The target was an HTH arsR-type domain-containing protein: MITDSEMDGVFQALAHATRREILDHLRDEPGIPVGQLAKKFDVSRIAVMAHLSVLERANLIVSEKDGRTRKLYLNAVPIQQIHQRWTDSFSEHFASRVTTLKQAAEQAAKQGE

We began with this nanobody, numbered sequentially along its chain: EVQLVESGGGLVQPGGSLRLSCAASGRTSSIAIMAWFRQAPGQEREFVAGISWIFDITLYADSVRGRFTNSRDNSKNTLYLQMNSLRAEDTAVYYCAAFTGPTIDIDRPTEIFDYWGQGTLVTVSS

This is the structural model for those sequences.
Amino acid sequence: MITDSEMDGVFQALAHATRREILDHLRDEPGIPVGQLAKKFDVSRIAVMAHLSVLERANLIVSEKDGRTRKLYLNAVPIQQIHQRWTDSFSEHFASRVTTLKQAAEQAAKQGE
Amino acid sequence: EVQLVESGGGLVQPGGSLRLSCAASGRTSSIAIMAWFRQAPGQEREFVAGISWIFDITLYADSVRGRFTNSRDNSKNTLYLQMNSLRAEDTAVYYCAAFTGPTIDIDRPTEIFDYWGQGTLVTVSS
Repeated sequence: MITDSEMDGVFQALAHATRREILDHLRDEPGIPVGQLAKKFDVSRIAVMAHLSVLERANLIVSEKDGRTRKLYLNAVPIQQIHQRWTDSFSEHFASRVTTLKQAAEQAAKQGE
Repeated sequence: EVQLVESGGGLVQPGGSLRLSCAASGRTSSIAIMAWFRQAPGQEREFVAGISWIFDITLYADSVRGRFTNSRDNSKNTLYLQMNSLRAEDTAVYYCAAFTGPTIDIDRPTEIFDYWGQGTLVTVSS
């Protein structure tokens, strides 16, 4: 379960257009080398590296060293955990109410015997 | 807070070498990136080299690529800049800088970094 502190970190990381565009590229090109990713942006290479550090601290990206290069991947798990926090409770509640109605109908059918 | 102290500057002849050090202290676990900048008289501070502590990625300005090597020693929280094949145009005050986050709204290199050292003078002259 994602903590409130971790959730705040994810929202802060997502609250910048450049960082969201980085995540879009990682979704579309998993494993893109950092240098190749940086060329897609009209900001300094060090600014891209700072943005990547913010995303990494929020656990929104992972990297893998492959020789002299560093490949980047989107990590959607924190986003999924945020989504689940308010949707899984609704889904579980809805499913529980359907089960309760089924049980009541089954009990009523048995007693009508 | 983070404190940064540079050392290793001095006078060197063209073609010579120097090694700069930047010792970080304080809340060093919050550092994501350390970098070297330099400022020649009458010029703006310019990026030289940077390294991610998280990704172990090094970036270099085109003017120093192949001559300078950026590295770190995690056990001492120290950033090093090995400067080889020095030229007169490398003469500047060299600054160490650290980025701790959590956010950036302005993408200029000097405005990204939260903490700065006092600088160390490198002079390349015959």

Every structure and binding outcome here was predicted by computer rather than measured.

## Aromatic rings in CDR3

The first variant was Asp107→His/Pro109→Phe/Phe113→Trp. The binder's Asp107 had touched target Val43 and hydrogen-bonded to His51, while the other two residues rested on target Ile46. All told, this variant was predicted to bind far more weakly than the starting design. No reliable pose emerged, perhaps because the larger rings crowded the interface.

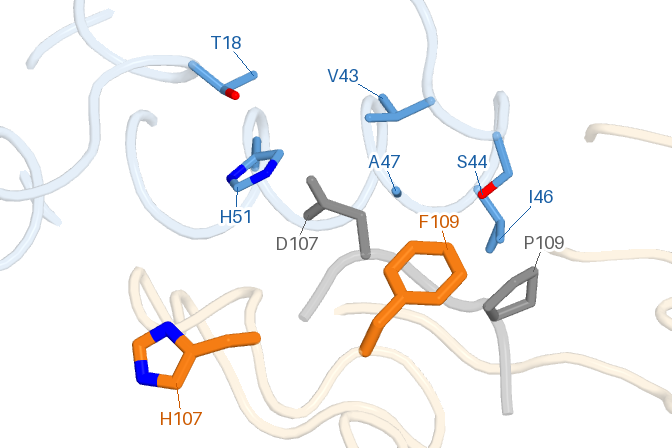
Pro109→Phe/Asp107→His overlaid on the earlier pose near target Val43, Ile46 and His51, with old side chains gray, new ones orange and target residues blue. These views use one predicted model apiece and draw its polar contacts as dashes; the text counts only contacts that most of the models share.

## Positions 32 and 55

Next came Ala32→Pro/Phe55→Tyr. Ala32, in CDR1, had grazed target Ser53 and Arg57. Phe55, in CDR2, had nestled against target Leu52, Glu56, Ile61 and Ser63, with a backbone hydrogen bond to Arg70. Against the target, this form performed far worse in the prediction than the current lead, still our starting design. Its placement was uncertain, and either proline's rigidity or tyrosine's hydroxyl could have interfered.

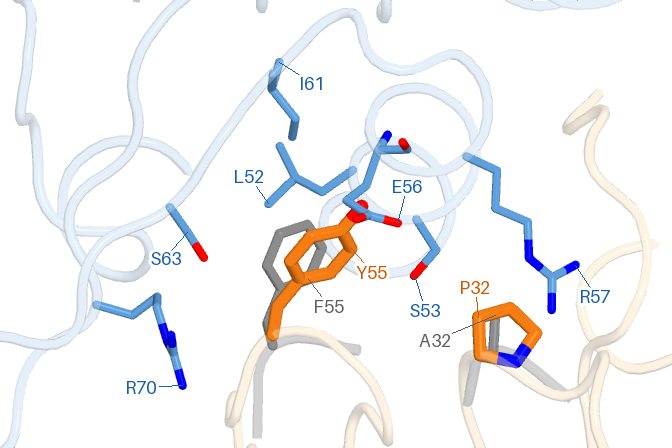
Ala32→Pro/Phe55→Tyr on the earlier pose, near target Leu52, Arg57 and Ile61.

## Across the three loops

In Ala32→Ile/Gly50→Ile/Ile104→Ala, the alanine had brushed target Ser53 and Arg57, CDR2's Gly50 had lacked a steady partner, and CDR3's Ile104 had made a backbone hydrogen bond to target His16. Carrying these replacements, the binder formed a much weaker predicted interaction than the current lead. There was no dependable structure to explain why.

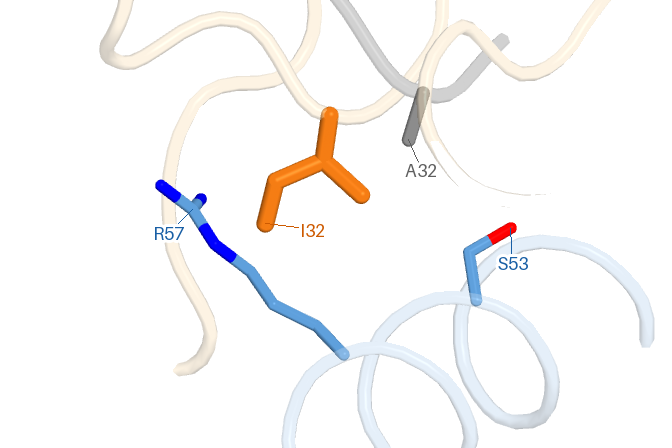
Ala32→Ile beside target Ser53 and Arg57.

## A pair of tyrosines

Thr100→Tyr/Asp107→Tyr changed two hydrogen-bonding CDR3 residues: the threonine had a backbone bond to target Arg57, and the aspartate a bond to target His51. Had this pair been adopted, the expected hold on the target would have been far weaker. The binder found no clear position, possibly because the loop lacked room for tyrosine.

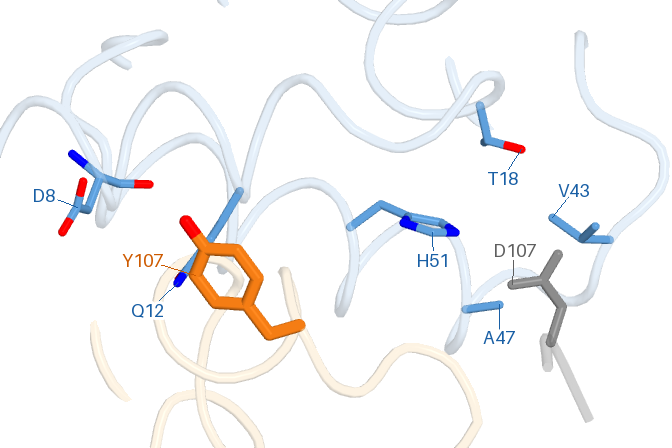
Asp107→Tyr on the earlier pose, near target Val43, Ala47 and His51.

## Positions 32 and 50

Ala32→Glu/Gly50→Val enlarged the alanine beside target Ser53 and Arg57, along with the glycine that had no regular contact. All told, the variant's computed binding was much weaker. Its pose was unresolved, though a branched side chain at 50 may have disturbed the nanobody's own packing.

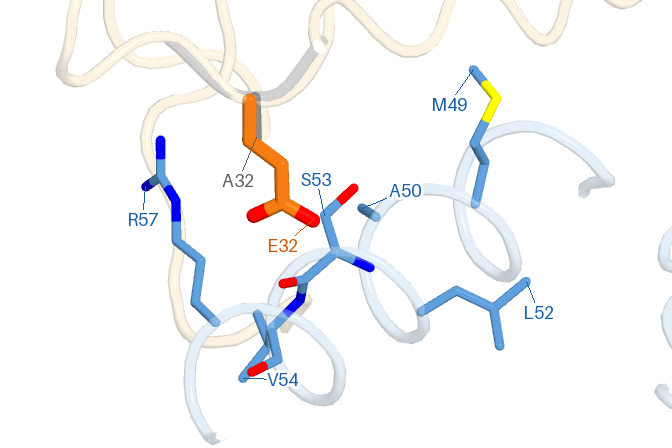
Ala32→Glu on the earlier pose, near target Ser53 and Arg57.

## Two aspartates and a tryptophan

Then came Gly50→Asp/Ser52→Asp/Phe99→Trp. Gly50 had no steady partner, nearby Ser52 had skimmed target Met49, and CDR3's Phe99 had covered target Ala50 and Val54. This form was predicted to perform far worse than the current lead, and could not be placed reliably. Every variant replacing Gly50 had lost, hinting at tight space there, though it never changed alone.

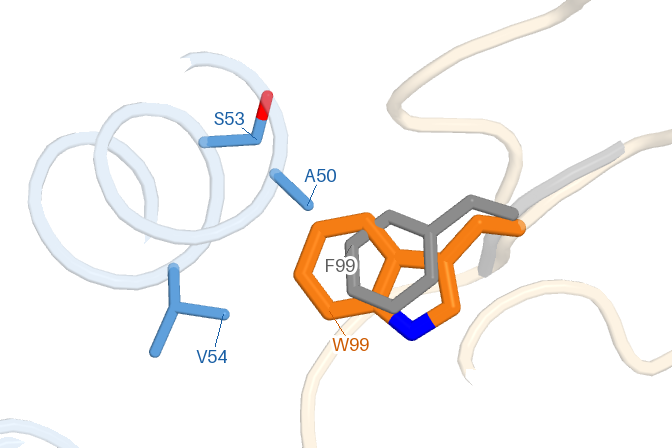
Phe99→Trp on the earlier pose, against target Ala50, Ser53 and Val54.

## Positions 54, 102 and 104

In Ile54→Val/Pro102→Thr/Ile104→Met, CDR2's Ile54 had leaned on target Ser53 and Glu56. In CDR3, Pro102 had grazed target Gln12, and Ile104 had its backbone bond to target His16. Carrying these replacements, the binder formed a stronger predicted interaction and became the current lead.

The new valine kept target Glu56, while the threonine made no lasting contact. Met104 made a backbone hydrogen bond to target Arg19 and lay against target Val54. The binder's Ile106 also gained packing against target Ala47 and a backbone bond to His51. Flexible, unbranched methionine may have let CDR3 settle differently, but no replacement was tested alone.

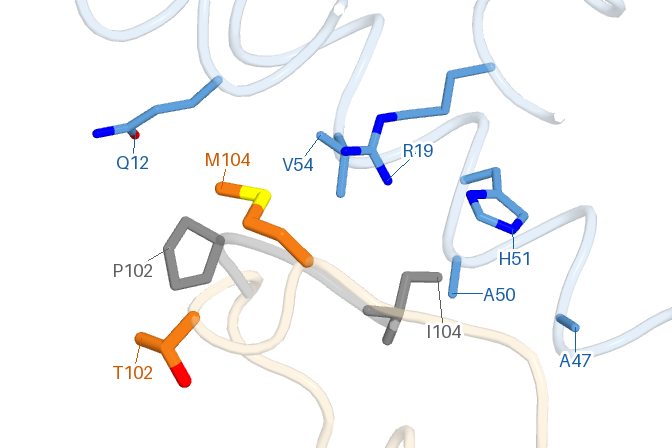
Pro102→Thr/Ile104→Met near target Gln12, Arg19 and Val54.

## Positions 32, 55 and 105

Ala32→Gly/Phe55→Val/Asp105→Glu followed. The alanine had lightly touched target Ser53 and Arg57, and the aspartate His16, whereas the phenylalanine sat among target Met49, Leu52, Ile61 and their neighbors. With these adopted, the predicted grip would have been far weaker. No trustworthy pose appeared; valine was plausibly too small to fill the ring's place.

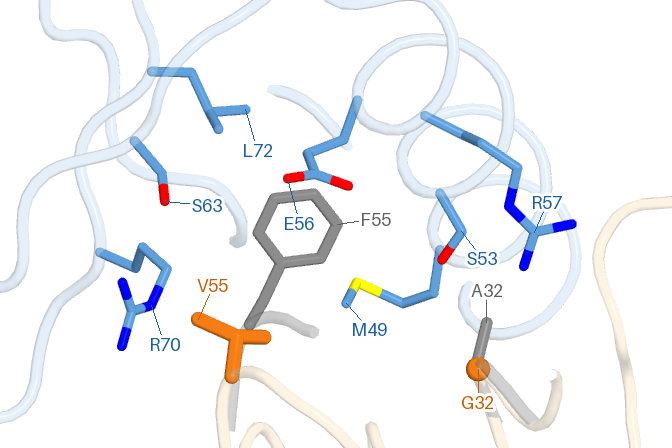
Ala32→Gly/Phe55→Val on the earlier pose, near target Met49, Arg57 and Arg70.

## Positions 59, 100 and 107

In Leu59→Val/Thr100→Pro/Asp107→Ser, the CDR2 leucine had pressed on target Arg45 and Ile46. The threonine had its backbone bond to target Arg57, and the aspartate by then only brushed target His16. All told, this variant was predicted to bind much more weakly. Its geometry was uncertain, but a shorter reach at 59 or a constrained CDR3 backbone might have contributed.

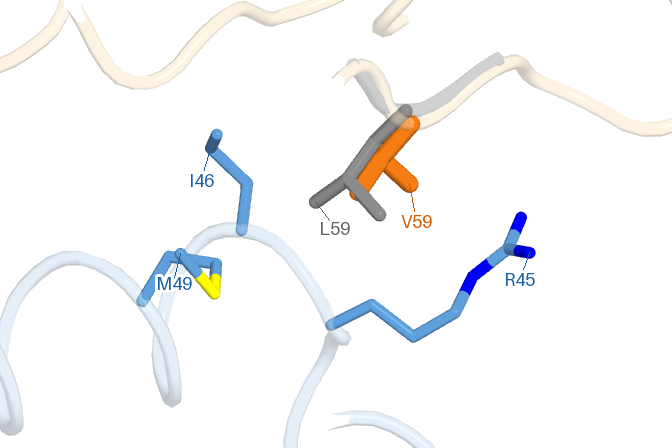
Leu59→Val on the earlier pose, beside target Arg45, Ile46 and Met49.

## Moving a glycine

Gly101→Arg/Ile106→Gly stayed within CDR3. Gly101 had scarcely reached target Arg57, while Ile106 had covered target Ala47, Ala50 and His51. Against the target, this form's computed performance was far below the current lead's. It had no convincing pose, perhaps because glycine at 106 left the loop too mobile.

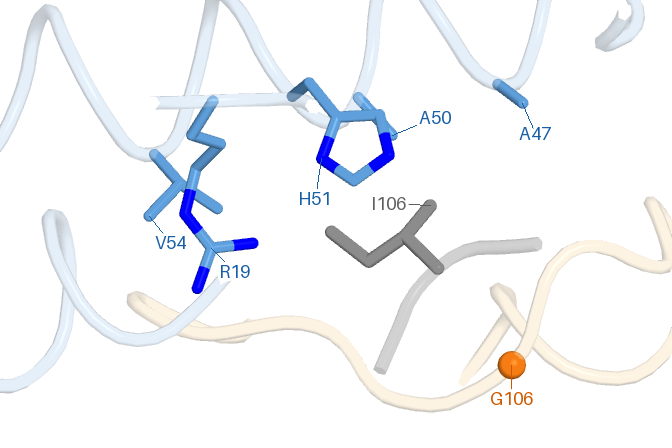
Ile106→Gly on the earlier pose, near target Ala47, Ala50 and His51.

## Three nonpolar positions

In Ile33→Val/Val54→Lys/Phe99→Tyr, the CDR1 isoleucine had contacted target Ile46, Met49 and Ala50. The valine had met target Glu56, and the phenylalanine target Ala50 and Val54. Carrying these replacements, the binder formed a far weaker modelled interaction than the current lead. Its contacts could not be established, though reduced packing or added polarity seemed plausible causes.

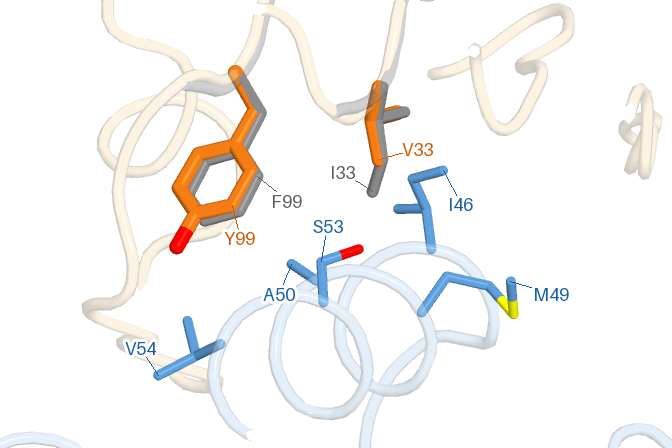
Ile33→Val/Phe99→Tyr on the earlier pose, against target Ile46, Met49, Ala50 and Val54.

## Positions 52, 99 and 100

Ser52→Lys/Phe99→Leu/Thr100→Val replaced a serine skimming target Met49 and Ser53, the ring over Ala50 and Val54, and the threonine bonded to Arg57. Had these been adopted, the expected hold would have been much looser. No clear binding position emerged, so a cramped lysine and the missing ring remained only possible explanations.

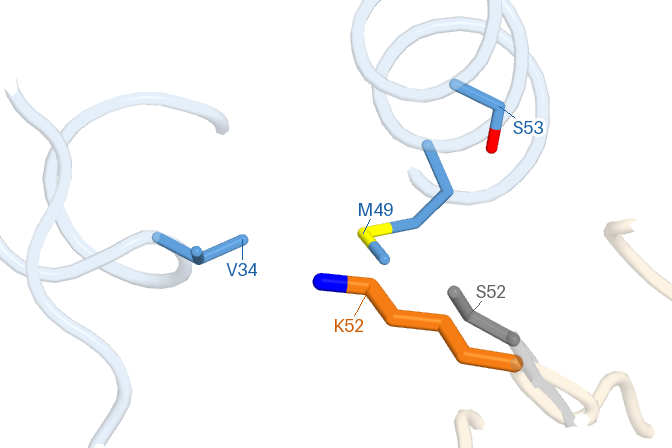
Ser52→Lys on the earlier pose, near target Val34, Met49 and Ser53.

## Hydrophobic exchanges in CDR3

What about Phe99→Leu/Ile106→Leu/Ile112→Val? The original residues lined one target helix: the first at Ala50 and Val54, the second at Ala47, Ala50 and His51, and the third at Ile46 and Ala47. All told, predicted binding was far weaker. The pose was unreliable even though all three stayed nonpolar, suggesting that shape mattered too.

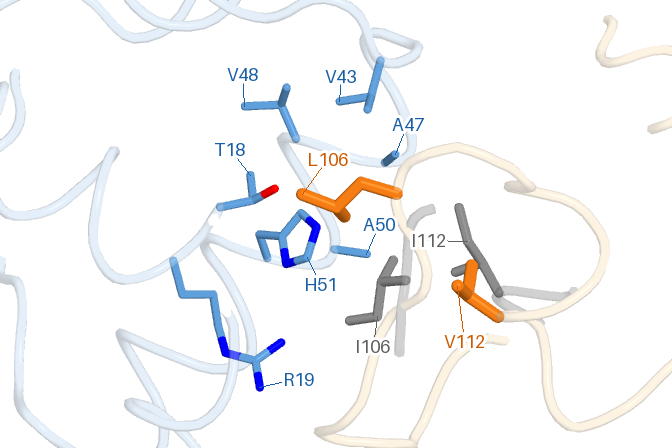
Ile106→Leu/Ile112→Val on the earlier pose, near target Ala47, Ala50 and His51.

## Positions 107 and 109

Asp107→Asn/Pro109→His changed the aspartate grazing target His16 and the proline resting on target Ile46. This form was predicted to perform far worse than the current lead. Asn107 had no steady partner, while His109 kept target Ile46 and added a hydrogen bond to Ser44. Those contacts did not explain the drop.

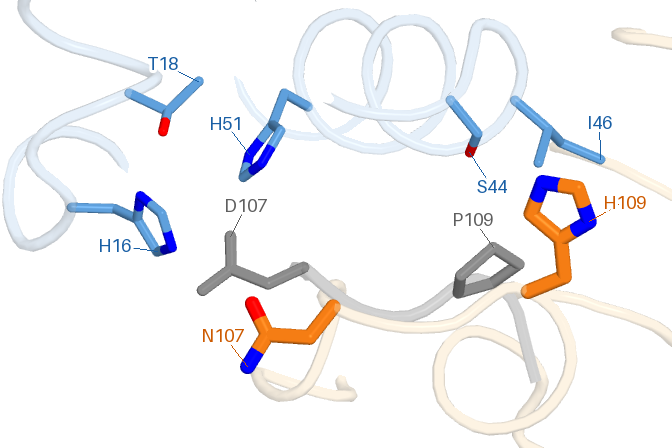
Asp107→Asn/Pro109→His near target His16, Ser44 and Ile46.

## Two acidic side chains

In Ala32→Asp/Asp56→Glu, both original residues had made only glancing contact, the alanine with target Ser53 and Arg57, and the CDR2 aspartate with target Lys65 and Arg70. With this pair adopted, the target was predicted to be held more tightly, and the variant became the current lead.

Asp32 packed against target Ser53 and formed a salt bridge with Arg57. The binder's Glu56 bridged to target Lys65 and Arg70, and its Phe55 gained target Leu72. Both carboxylates were now within reach of positive charges, which probably helped, though their shares could not be separated.

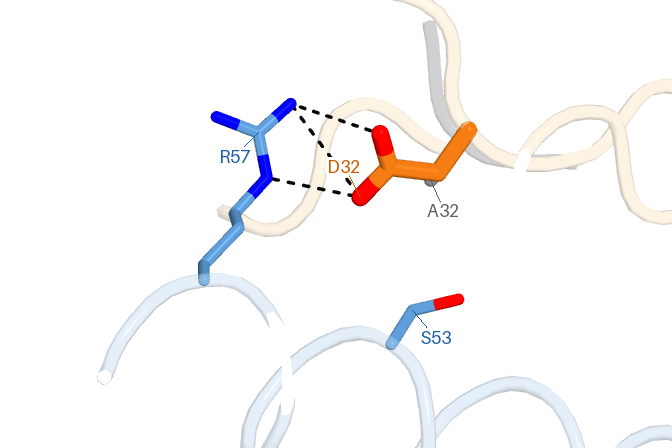
Ala32→Asp beside target Ser53 and Arg57.

## Positions 58, 101 and 106

Next was Thr58→Pro/Gly101→Arg/Ile106→Thr. CDR2's Thr58 had no regular contact, and Gly101 had brushed target Arg57. Ile106 had covered target Ala47, Ala50 and His51, with a backbone bond to that histidine. Carrying these replacements, the binder formed a stronger predicted interaction, and all three joined the current lead.

The new residues explained little: Pro58 and Thr106 had no steady partners, and Arg101 merely grazed target Val54. Elsewhere, Ser29 gained a backbone bond to target Arg57 as Thr100 lost its own, and Thr103 hydrogen-bonded to target Arg19. Met104 lost target Val54 but covered the patch Ile106 had left, so a rearranged CDR3 may have been responsible.

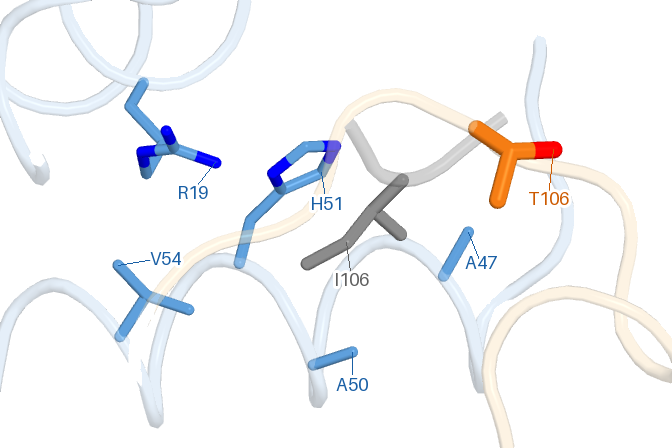
Ile106→Thr near target Arg19, Ala47, Ala50 and His51.

## A pair of prolines

Asp32→Pro/Met104→Pro replaced the aspartate paired with target Arg57 and the methionine over target Ala47, Ala50 and His51. All told, this variant was computed to bind far more weakly. Pro32 touched target Ser53 without the salt bridge, and Pro104 kept the backbone bond to target Arg19 but shifted its packing to Val54. The binder's Ser29 and Thr103 also lost their hydrogen bonds. Lost charge pairing and lost packing could both have contributed.

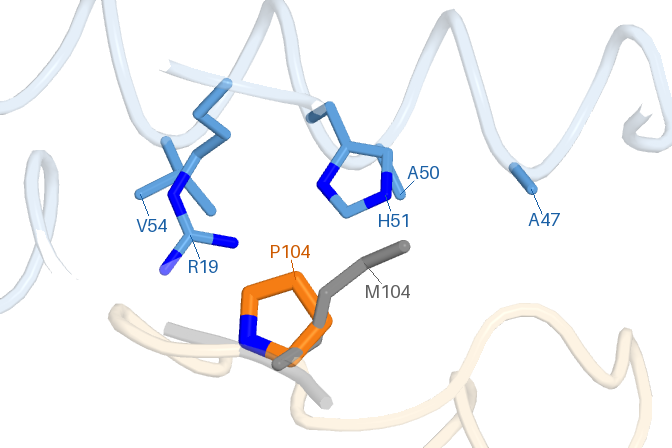
Met104→Pro near target Arg19, His51 and Val54.

## Aromatic rings in CDR1 and CDR2

Asp32→Tyr/Phe55→Trp/Glu56→Tyr changed the acids bridging to target Arg57 and Arg70, plus the ring seated among target Met49, Leu52, Ile61 and Leu72. Against the target, this form's predicted performance was far worse than the current lead's. It could not be placed with confidence. Tyrosines could not form those salt bridges, and tryptophan may have been too large.

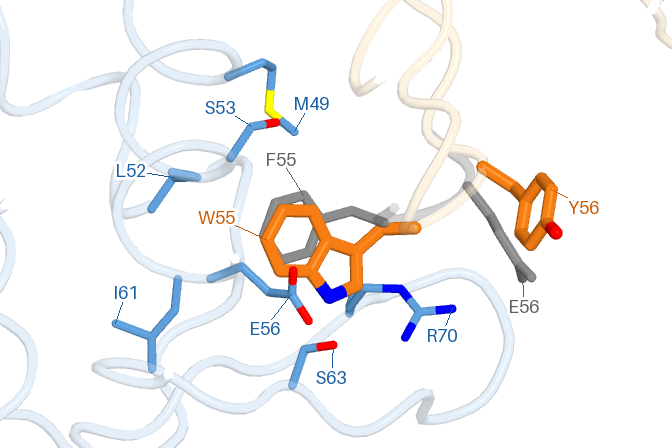
Phe55→Trp/Glu56→Tyr on the earlier pose, near target Leu52, Ile61 and Arg70.

## Positions 33 and 109

In Ile33→Val/Pro109→Leu, the isoleucine had lain against target Met49 and Ala50, and the proline against target Ile46. Had the pair been adopted, the expected hold would have been weaker. Val33 touched target Ile46 and Met49, while Leu109 moved to target Ser44. The binder's Phe55 and Leu59 both lost target Met49, although its Ser52 gained that contact, and its Phe99 lost target Ser53. The fit along the helix had probably loosened.

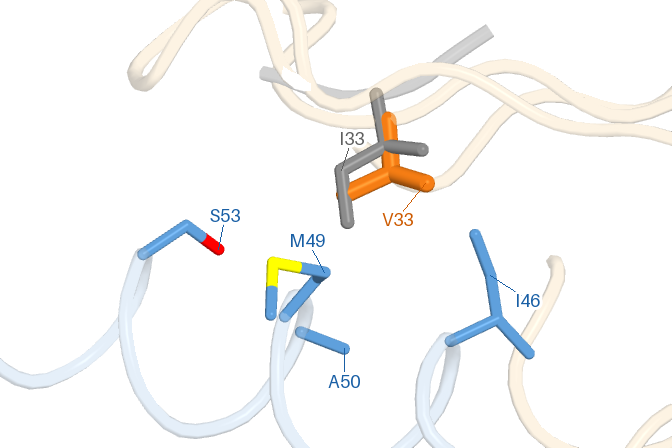
Ile33→Val against target Ile46, Met49 and Ala50.

## What the predictions favored

The best design carried Ala32→Asp/Ile54→Val/Asp56→Glu/Thr58→Pro/Gly101→Arg/Pro102→Thr/Ile104→Met/Ile106→Thr. It had a confidently modelled interface and far better predicted binding than the start. Its sequence was: EVQLVESGGGLVQPGGSLRLSCAASGRTSSIDIMAWFRQAPGQEREFVAGISWVFEIPLYADSVRGRFTNSRDNSKNTLYLQMNSLRAEDTAVYYCAAFTRTTMDTDRPTEIFDYWGQGTLVTVSS

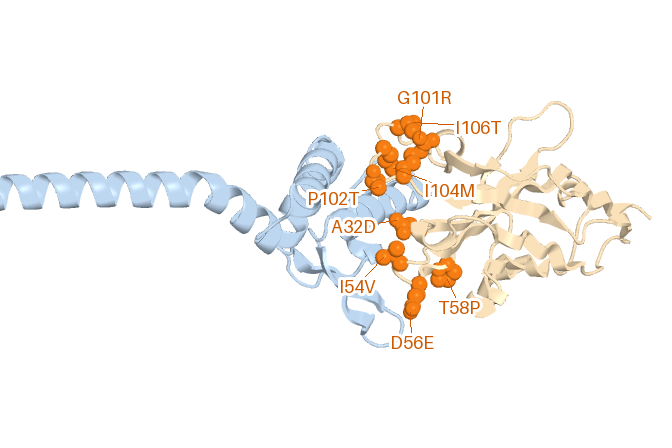
The whole final complex, with the target pale blue, the binder pale orange and side chains differing from the start as orange spheres.

The predictions favored closely fitted nonpolar side chains along the target helix running from Arg45 to Arg57. The binder supplied Phe47, Leu59, Pro109 and Phe113 around target Ile46, and Ile33, Ile57, Phe99, Met104 and Ile112 along the same helix. Its Phe55 occupied the patch around target Leu52, Ile61 and Leu72.

Around that core, they favored acids at binder positions 32 and 56, facing target Arg57 and Arg70. Hydrogen bonds linked Thr103 and Met104 to target Arg19, and Asp107 to target His51.

They disfavored variants that replaced the binder's Phe55, Phe99, Asp107 or Pro109, enlarged Gly50, shortened Ile33 or put proline at 32. Because replacements always came in groups, those warnings applied to combinations: Gly101→Arg appeared both in a large predicted loss and in the best design.